A nanobody against the N-terminal domain of a Lachnospiraceae resolvase

The surface our binder covers is a largely hydrophobic stretch of beta strands, bordered by a helix and several loops. It belongs to the N-terminal domain of a resolvase from Lachnospiraceae, and the binder is a nanobody of 113 residues.

Here is the target: MEQKIFRMNNEQQVEGKETRVPKGQGVIFIKTRMSDNKIHDLVSEMKAVAEETNVDVVDVIVDEFASHDIDRDDISRLSEWMENSRVGIIFVKSITDITDDDEDLEKFIERAMYFDMIIVDFTNHVIIAPYVPEGDVE

And here is the starting nanobody: DVQLQASGGGSVQAGGSLRLSCVASQNGPPPILMGWYRQVPGSQRERVALIIAKVTNYAGSVEGRFTISRDNAKNSIYLQMNNLKPEDSAVYYCRADTDGVYWGQGTQVTVSS

This is the structural model for those sequences.
């Protein structure tokens, strides 16, 4: 899969394509060791929330392994969605499921904000959204 | 494009209540995220409350006193502000995220002792 890292950096400079915030598409990311039935129930609930906002869930990533390394395959898959500007929103079970290292988590969030992602922590009711640059937008 | 119209600001005494409204006018799908921010002169806008579907999020300083709600049929959000304090005085801006981030013009809230 190709890397398209800087399309959002050009602030609408792209050829009229919809590269700003991919409206209506999102990814679910869950790190858990819950039973298959509980995983299915949680995913169904998260999809219902997405549907209520007209967000199509295009991938569901379930990480059942012990590693919290930020470079693990499931995070790379999530990062690929984000960096290709194919989605505008990430639903997580918990933000700390991304990684348990505070510095790496902060860097992940900064990168997500660079790509204009919204992150929704379903369990803790946390919403992280890109801050529009300093100064008022009129 | 999305136009946001905020209203409901005003002056009240400490302990009082106000209800802010924000209506999104648009030719397209409803916003994914809406919310309220506030700003005092010389400071950055700070998050007050956000809403996506039924998921809500509040700044710690307003939790338990403020309630955000959303009426999707009217593309509107509201902020019920109870037990207001002088430190809640600010210009309140609504925000909506669709294909971009859009802001309303703001409405002034002034809380006097």
């Amino acid at each position: 899969m190709e890397q398209k890292i800087f399309r959002m950096n050009n602030e609408q400079q792209v050829e009229g394509k919809e590269t700003r915030v991919p409206k209506g598409q999102g990814v679910i990311f869950i790190k858990t060791r819950m039973s298959d039935n509980k995983i299915h129930d949680l995913v169904s609930e998260m999809k219902a929330v997405a549907e209520e906002t007209n967000v199509d869930v295009v991938d569901v990533i379930v990480d059942e392994f012990a590693s919290h390394d930020i470079d693990r395959d499931d995070i790379s898959r999530l990062s690929e969605w984000m960096e290709n500007s194919r989605v505008g929103i990430i639903f997580v079970k918990s933000i700390t499921d991304i990684t348990d290292d505070d510095e790496d988590l902060e860097k992940f969030i900064e990168r997500a904000m660079y790509f204009d992602m919204i992150i929704v922590d379903f369990t803790n009711h946390v919403i992280i959204a890109p801050y529009v640059p300093e100064g008022d937008v009129e | 494009d999305v136009q946001l119209q905020a209203s409901g600001g005003g002056s009240v005494q400490a302990g009082g209540s106000l209800r802010l409204s924000c209506v999104a006018s648009q030719n397209g799908p409803p916003p994914i995220l809406m919310g309220w921010y506030r700003q005092v002169p010389g400071s950055q806008r700070e998050r007050v409350a956000l809403i996506i579907a039924k998921v809500t999020n509040y700044a710690g300083s307003v939790e338990g006193r403020f309630t955000i709600s959303r009426d999707n049929a009217k593309n509107s959000i509201y902020l019920q502000m109870n037990n207001l304090k002088p430190e809640d005085s600010a210009v309140y801006y609504c925000r909506a995220d669709t294909d971009g981030v859009y802001w309303g013009q703001g409405t002034q809230v002034t809380v006097s002792s």

Numbering runs sequentially along each chain and follows no antibody scheme. At the outset, the nanobody's CDR2 lies across the target's helix, at Val49, Glu52 and Thr53, and its strands, at Val120 and Ile127. CDR1 touches the target's Lys23, Val55 and Ile118, while CDR3 and the framework meet the tail from Pro130 onward.

The structures are all models, and every verdict on binding is a prediction drawn from them, never a measurement. Each step makes a mutation in the best design so far, which we call the template.

Step 1. Applied to the template, serine in place of Val55 is predicted to disfavor binding strongly. The binder's valine, in CDR2, rests on the target's Val120 and Ile127, and with serine the model finds no reliable way to dock. A small hydroxyl group is probably a poor partner for those greasy side chains. We keep the valine.

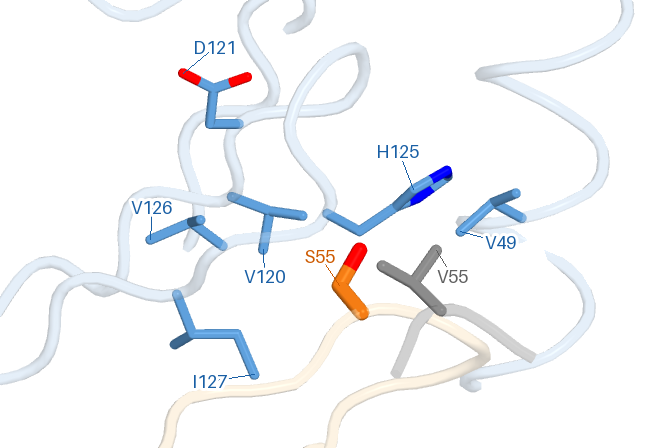
Serine in place of the binder's Val55 near the target's Val120 and Ile127, with the old side chain gray, the new one orange and target residues blue. These views use one predicted model apiece and draw its polar contacts as dashes; only those that persist from model to model count as bonds in the text.

Step 2. The form with tyrosine in place of Asn57 is expected to grip the target far less tightly. This CDR2 asparagine hydrogen-bonds to the backbone of the target's His125 and lies against Ile127. The variant has no dependable pose, perhaps because a long aromatic side chain cannot fit so close to a strand's backbone.

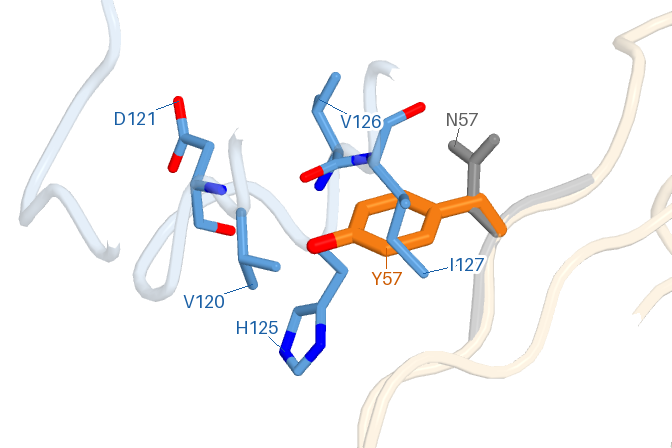
Tyrosine in place of Asn57, laid onto the earlier pose beside the target's His125, Val126 and Ile127.

Step 3. In terms of predicted binding, arginine in place of Ile32 is a large setback. The isoleucine, in CDR1, leans on the target's Lys23 and Val55. With arginine the placement becomes uncertain, plausibly because a positive charge suits neither a valine nor a neighboring lysine.

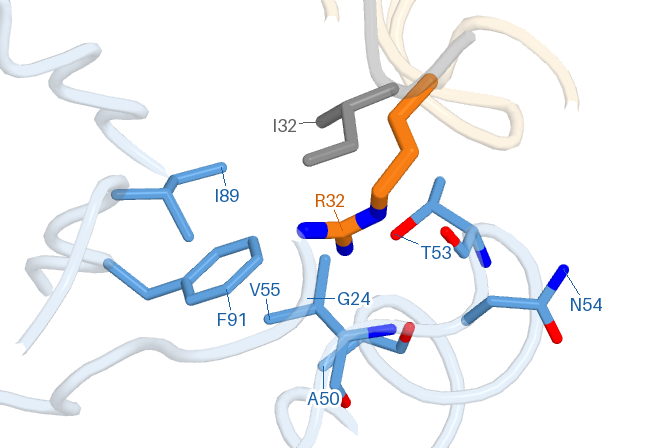
Arginine in place of Ile32, laid onto the earlier pose near the target's Thr53, Val55 and Ile89.

Step 4. Tyrosine in place of Ile32 renders the modelled binder much less sticky toward the target. Again no credible complex replaces the contacts with the target's Lys23 and Val55. Since tyrosine is uncharged, charge cannot be the whole story here; both replacements may simply be too long. Isoleucine stays.

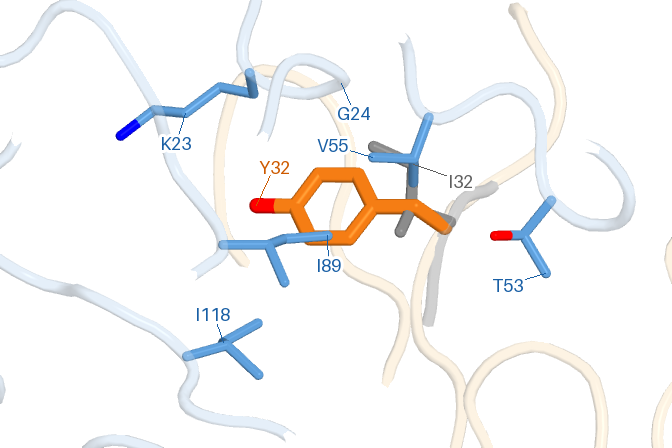
Tyrosine in place of Ile32, with the target's Lys23, Val55 and Ile118.

Step 5. Computationally, the binder carrying proline in place of Ala53 binds more favorably than the template. The alanine, in CDR2, touches Val49 and Glu52 on the target's helix, whereas proline touches Glu52 and Thr53. The pose shifts, bringing the binder's Ile32 against the target's Thr53 and its Leu33 against Ile127. Proline's compact ring may stiffen the loop in a useful shape, though the gain could also come from the new seating. This becomes our template.

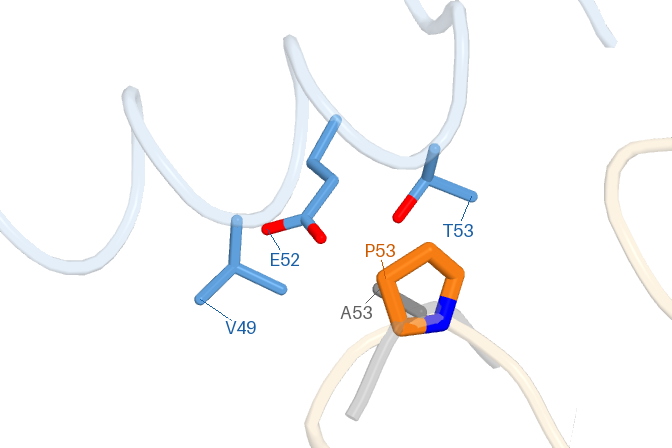
Proline in place of Ala53, with the target's Val49, Glu52 and Thr53.

Step 6. Isoleucine in place of Leu33 weighs heavily against predicted binding. The leucine, in CDR1, spans the target's Ile118 and Ile127, and its isomer yields no trustworthy pose. The two are equally large and similarly hydrophobic, so shape is the likely issue: isoleucine branches closer to the backbone. Leucine remains.

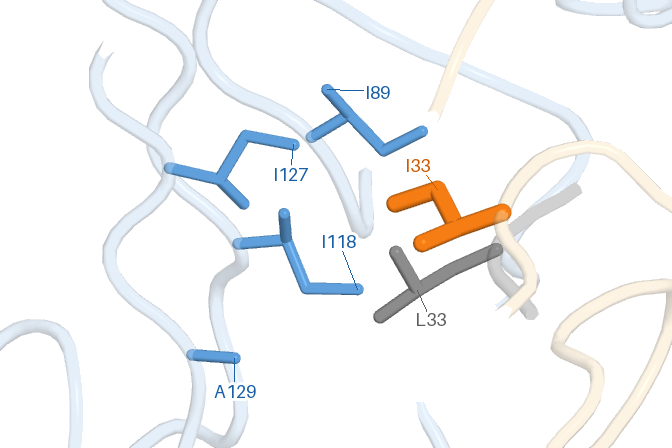
Isoleucine in place of Leu33, with the target's Ile89, Ile118 and Ile127.

Step 7. With leucine in place of Pro53, the binder's computed grip is far weaker. Proline sits against the target's Glu52 and Thr53, but the leucine variant fails to settle convincingly. Alanine was workable here, so losing the ring is unlikely to be the only problem. There may be little room beside the helix.

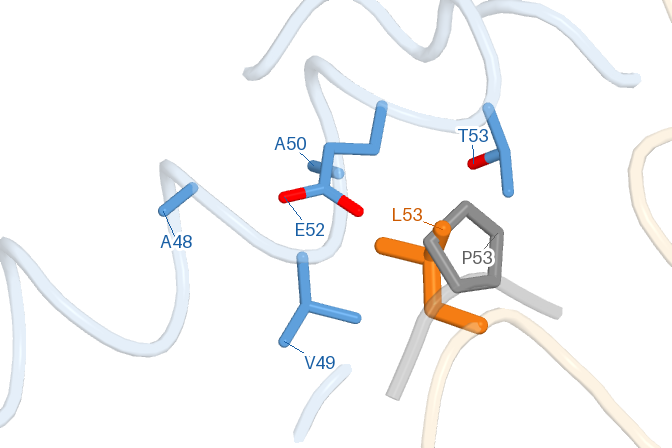
Leucine in place of Pro53, with the target's Val49, Glu52 and Thr53.

Step 8. For predicted binding, tyrosine in place of Ile52 is an improvement over the template. This CDR2 isoleucine contacts the target's Thr53, Val120 and Ile127. Tyrosine gives up Ile127, keeps the others, reaches Val49, Ile89 and Phe91, and hydrogen-bonds to Thr53. It appears to fill a hydrophobic hollow between helix and strands while finding a polar partner at the rim. Elsewhere, the binder's Val55 picks up the target's Phe122 and its Asp97 picks up Ile118, while its Lys54 loses a salt bridge to Glu52. We carry tyrosine forward alongside the proline.

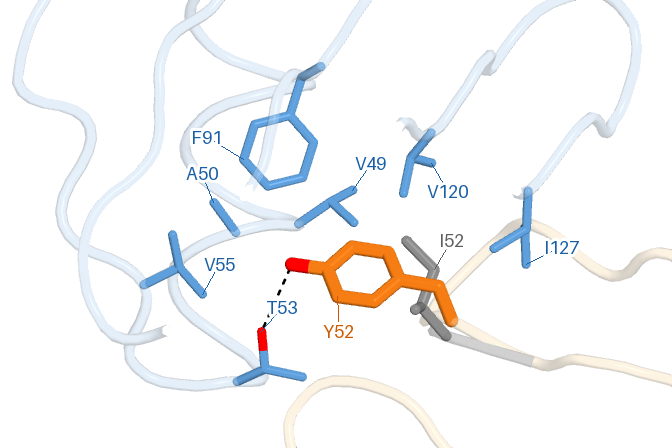
Tyrosine in place of Ile52, with the old binder laid onto the new pose near the target's Val49, Thr53, Phe91 and Val120.

Step 9. Serine in place of Thr98 leaves the binder about as sticky as before in the model. Either residue at this CDR3 position only grazes the target's Lys23, so the missing methyl group presumably has little to contribute. The template keeps threonine.

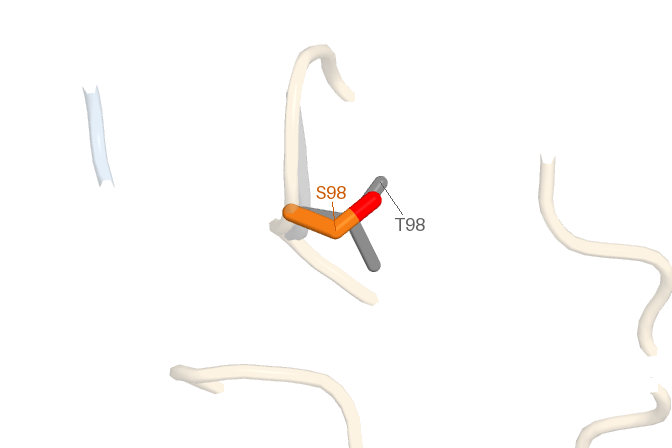
Serine in place of Thr98, with no target residue close enough to be drawn.

Step 10. Computationally, the binder carrying tryptophan in place of Tyr52 compares very unfavorably with the template. Tyrosine nestles among the target's Val49, Ile89, Phe91 and Val120 and bonds to Thr53, whereas tryptophan leaves the docking unresolved. Its double ring is probably too broad for the hollow.

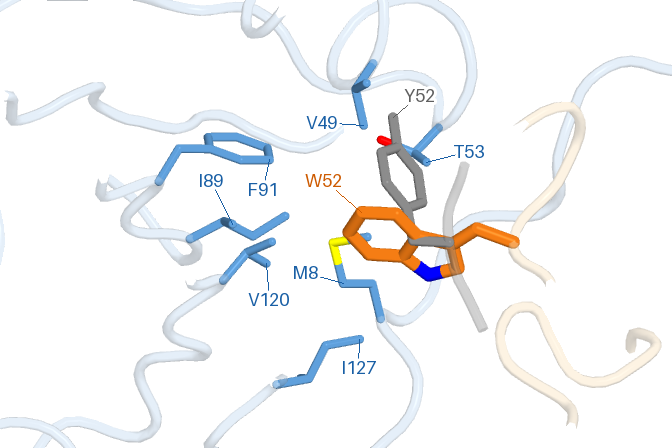
Tryptophan in place of Tyr52, with the target's Val49, Thr53, Ile89, Phe91 and Val120.

Step 11. Applied to the present template, arginine in place of Ile32 is again predicted to disfavor binding sharply. The isoleucine still meets the target's Lys23 and Val55, and arginine still gives no reliable complex. The mutations in CDR2 have apparently not made this site more welcoming to a long, charged side chain.

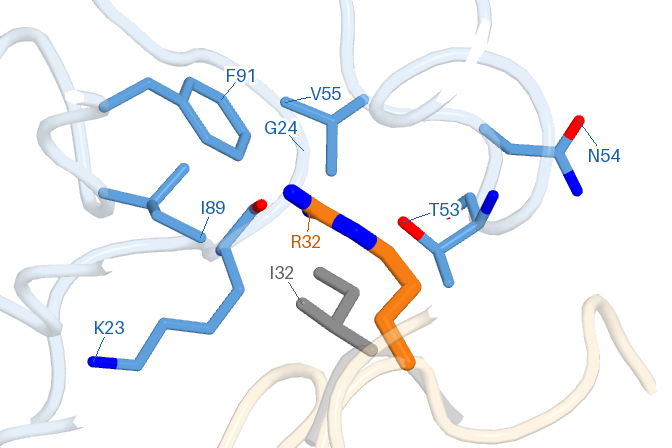
Arginine in place of Ile32, laid onto the earlier pose near the target's Lys23, Thr53 and Val55.

Step 12. The form with phenylalanine in place of Pro30 should hold the target far less tightly, according to the model. This CDR1 proline has no consistent contact with the target, yet the variant cannot be placed with confidence. Contacts do not explain that. Possibly proline shapes the loop that presents Ile32 and Leu33, and we retain it.

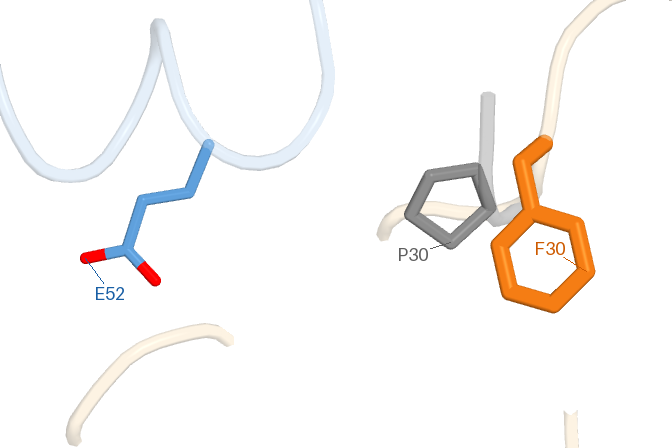
Phenylalanine in place of Pro30, laid onto the earlier pose near the target's Glu52.

Step 13. In predicted binding, lysine in place of Val101 falls well behind the template. The valine, in CDR3, rests on the target's Val132; lysine abandons that contact and forms a salt bridge with the target's Asp116. An exposed ion pair competes with water and may not repay the loss of hydrophobic packing. Valine stays.

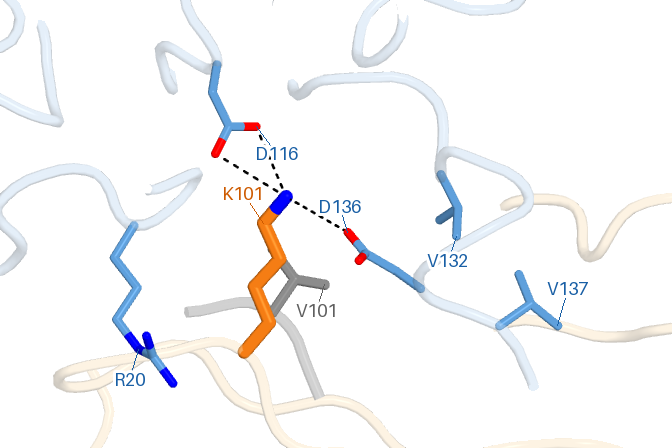
Lysine in place of Val101, with the target's Arg20, Asp116 and Val132.

Step 14. Phenylalanine in place of Val55 makes the modelled binder no more or less sticky. The binder's valine by now touches the target's Val120, Phe122, His125 and Ile127. Phenylalanine drops Ile127 and adds Val49, Asp121 and Val126. Elsewhere, the binder's Arg47 gains hydrogen bonds to the backbone of the target's Ala129 and Pro130, and its Tyr52 reaches Ile127. But the binder's Leu33 loses Ile127, its Lys54 loses Val49, and its Arg95 loses a bond to the Pro130 backbone. These changes seem to cancel, and we keep valine. Set beside serine, the result suggests that nonpolar character matters more here than exact size.

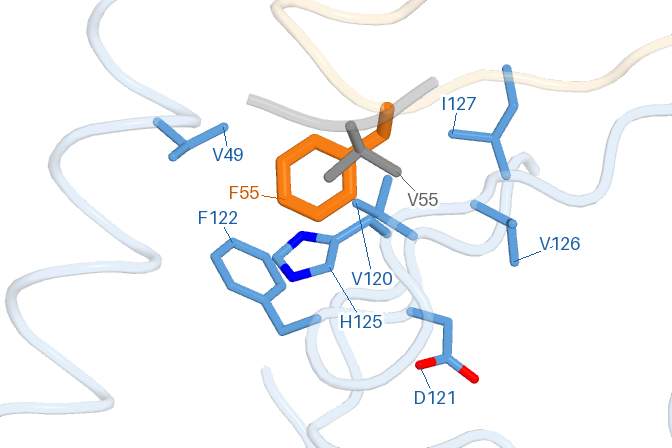
Phenylalanine in place of the binder's Val55, with the target's Val49, Val120, Phe122, His125 and Ile127.

Step 15. By computation, the binder carrying isoleucine in place of Pro53 binds much less favorably than the template. Proline's fit against the target's Glu52 and Thr53 gives way to an uncertain pose. Together with leucine, this suggests that the position accepts only compact residues.

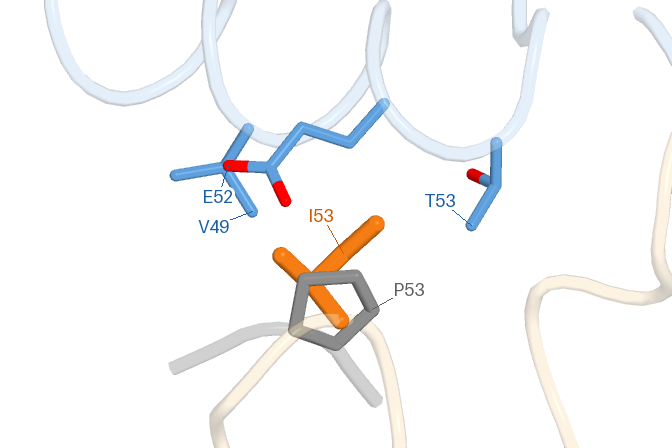
Isoleucine in place of Pro53, laid onto the earlier pose beside the target's Val49, Glu52 and Thr53.

Step 16. Applied to the template, aspartate in place of Asn57 is predicted to favor binding. Asparagine hydrogen-bonds to the backbone of the target's His125 and touches Ile127. Aspartate bonds to the backbone of Ile127 instead, and lies against both Val126 and Ile127. A carboxylate is a good acceptor for a backbone NH, and, unlike tyrosine, aspartate keeps asparagine's size, which may explain the gain. It joins the template.

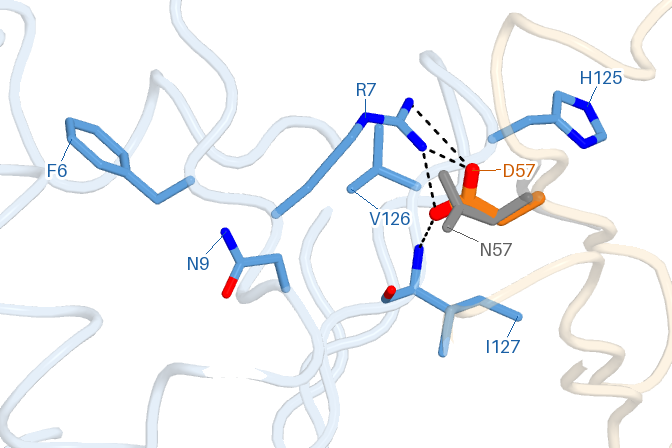
Aspartate in place of Asn57, with the target's His125, Val126 and Ile127.

Step 17. The form with proline in place of Tyr102 has a much weaker predicted grip. Neither residue at this CDR3 position makes lasting contact with the target. However, the binder's Arg95 loses its hydrogen bond to the backbone of the target's Pro130, while its Asn72 gains one to Glu52. The harm looks indirect, with proline perhaps distorting the base of CDR3. We keep tyrosine.

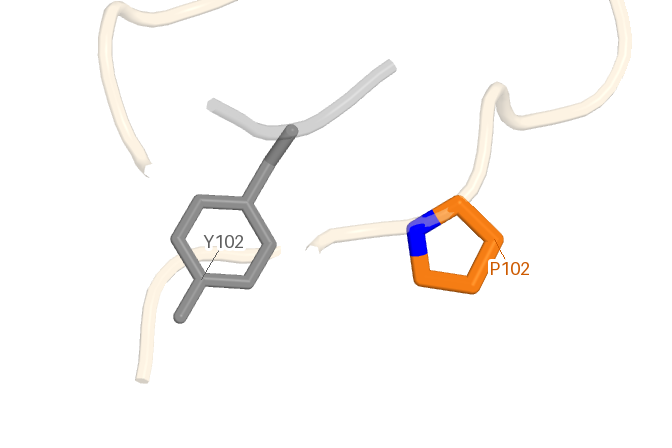
Proline in place of Tyr102, with the old binder laid onto the new pose and no target residue close enough to be drawn.

Step 18. In terms of computed binding, histidine in place of Tyr52 is a major retreat from the template. Tyrosine's packing on the target's Val49, Ile89, Phe91 and Val120 and its bond to Thr53 are replaced by no dependable arrangement. Isoleucine was workable here without that bond, so histidine is probably too polar for the hollow.

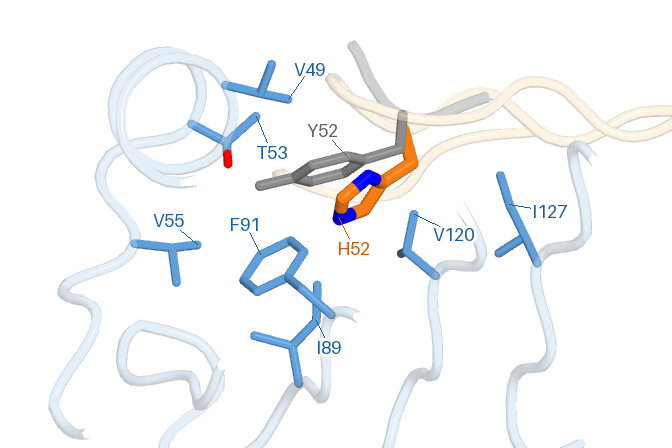
Histidine in place of Tyr52, laid onto the earlier pose among the target's Val49, Thr53, Ile89, Phe91 and Val120.

The best design overall is therefore the template from step 16, with tyrosine in place of Ile52, proline in place of Ala53 and aspartate in place of Asn57, all in CDR2. It is predicted to bind far better than the starting nanobody, and its interface is modelled with confidence.

Here is its sequence: DVQLQASGGGSVQAGGSLRLSCVASQNGPPPILMGWYRQVPGSQRERVALIYPKVTDYAGSVEGRFTISRDNAKNSIYLQMNNLKPEDSAVYYCRADTDGVYWGQGTQVTVSS

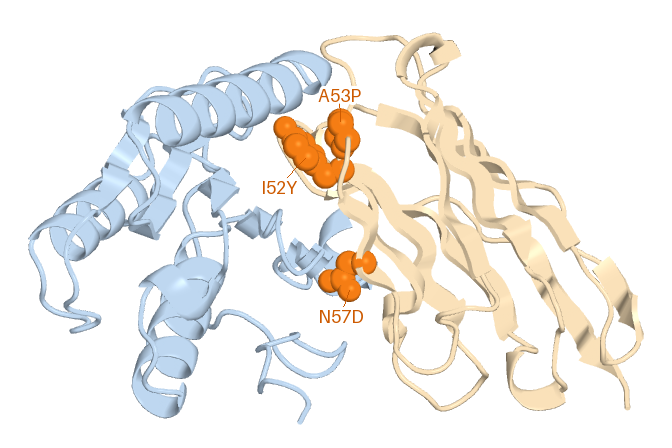
The whole final complex, with the target pale blue, the binder pale orange and the side chains that differ from the start as orange spheres.

So what does this target want from a binder? The predictions favor a closely fitted CDR2. That means tyrosine at 52, filling the hollow by the target's Ile89 and Phe91 and bonding to Thr53, and a compact residue at 53, preferably proline, against the helix. It also means a nonpolar residue at 55, valine or phenylalanine, on the target's Val120 and Phe122, and a short hydrogen-bond acceptor at 57, preferably aspartate, at the Ile127 backbone.

Around that core, they favor keeping the binder's Ile32 on the target's Val55, Leu33 on Ile118 and Ile127, and Val101 on Val132. They also favor leaving the binder's Pro30 and Tyr102 alone, although neither steadily touches the target. They argue against tryptophan or histidine at 52, bulky side chains at 32, 53 and 57, isoleucine at 33, and trading hydrophobic contact for a polar or charged group at 55 or 101.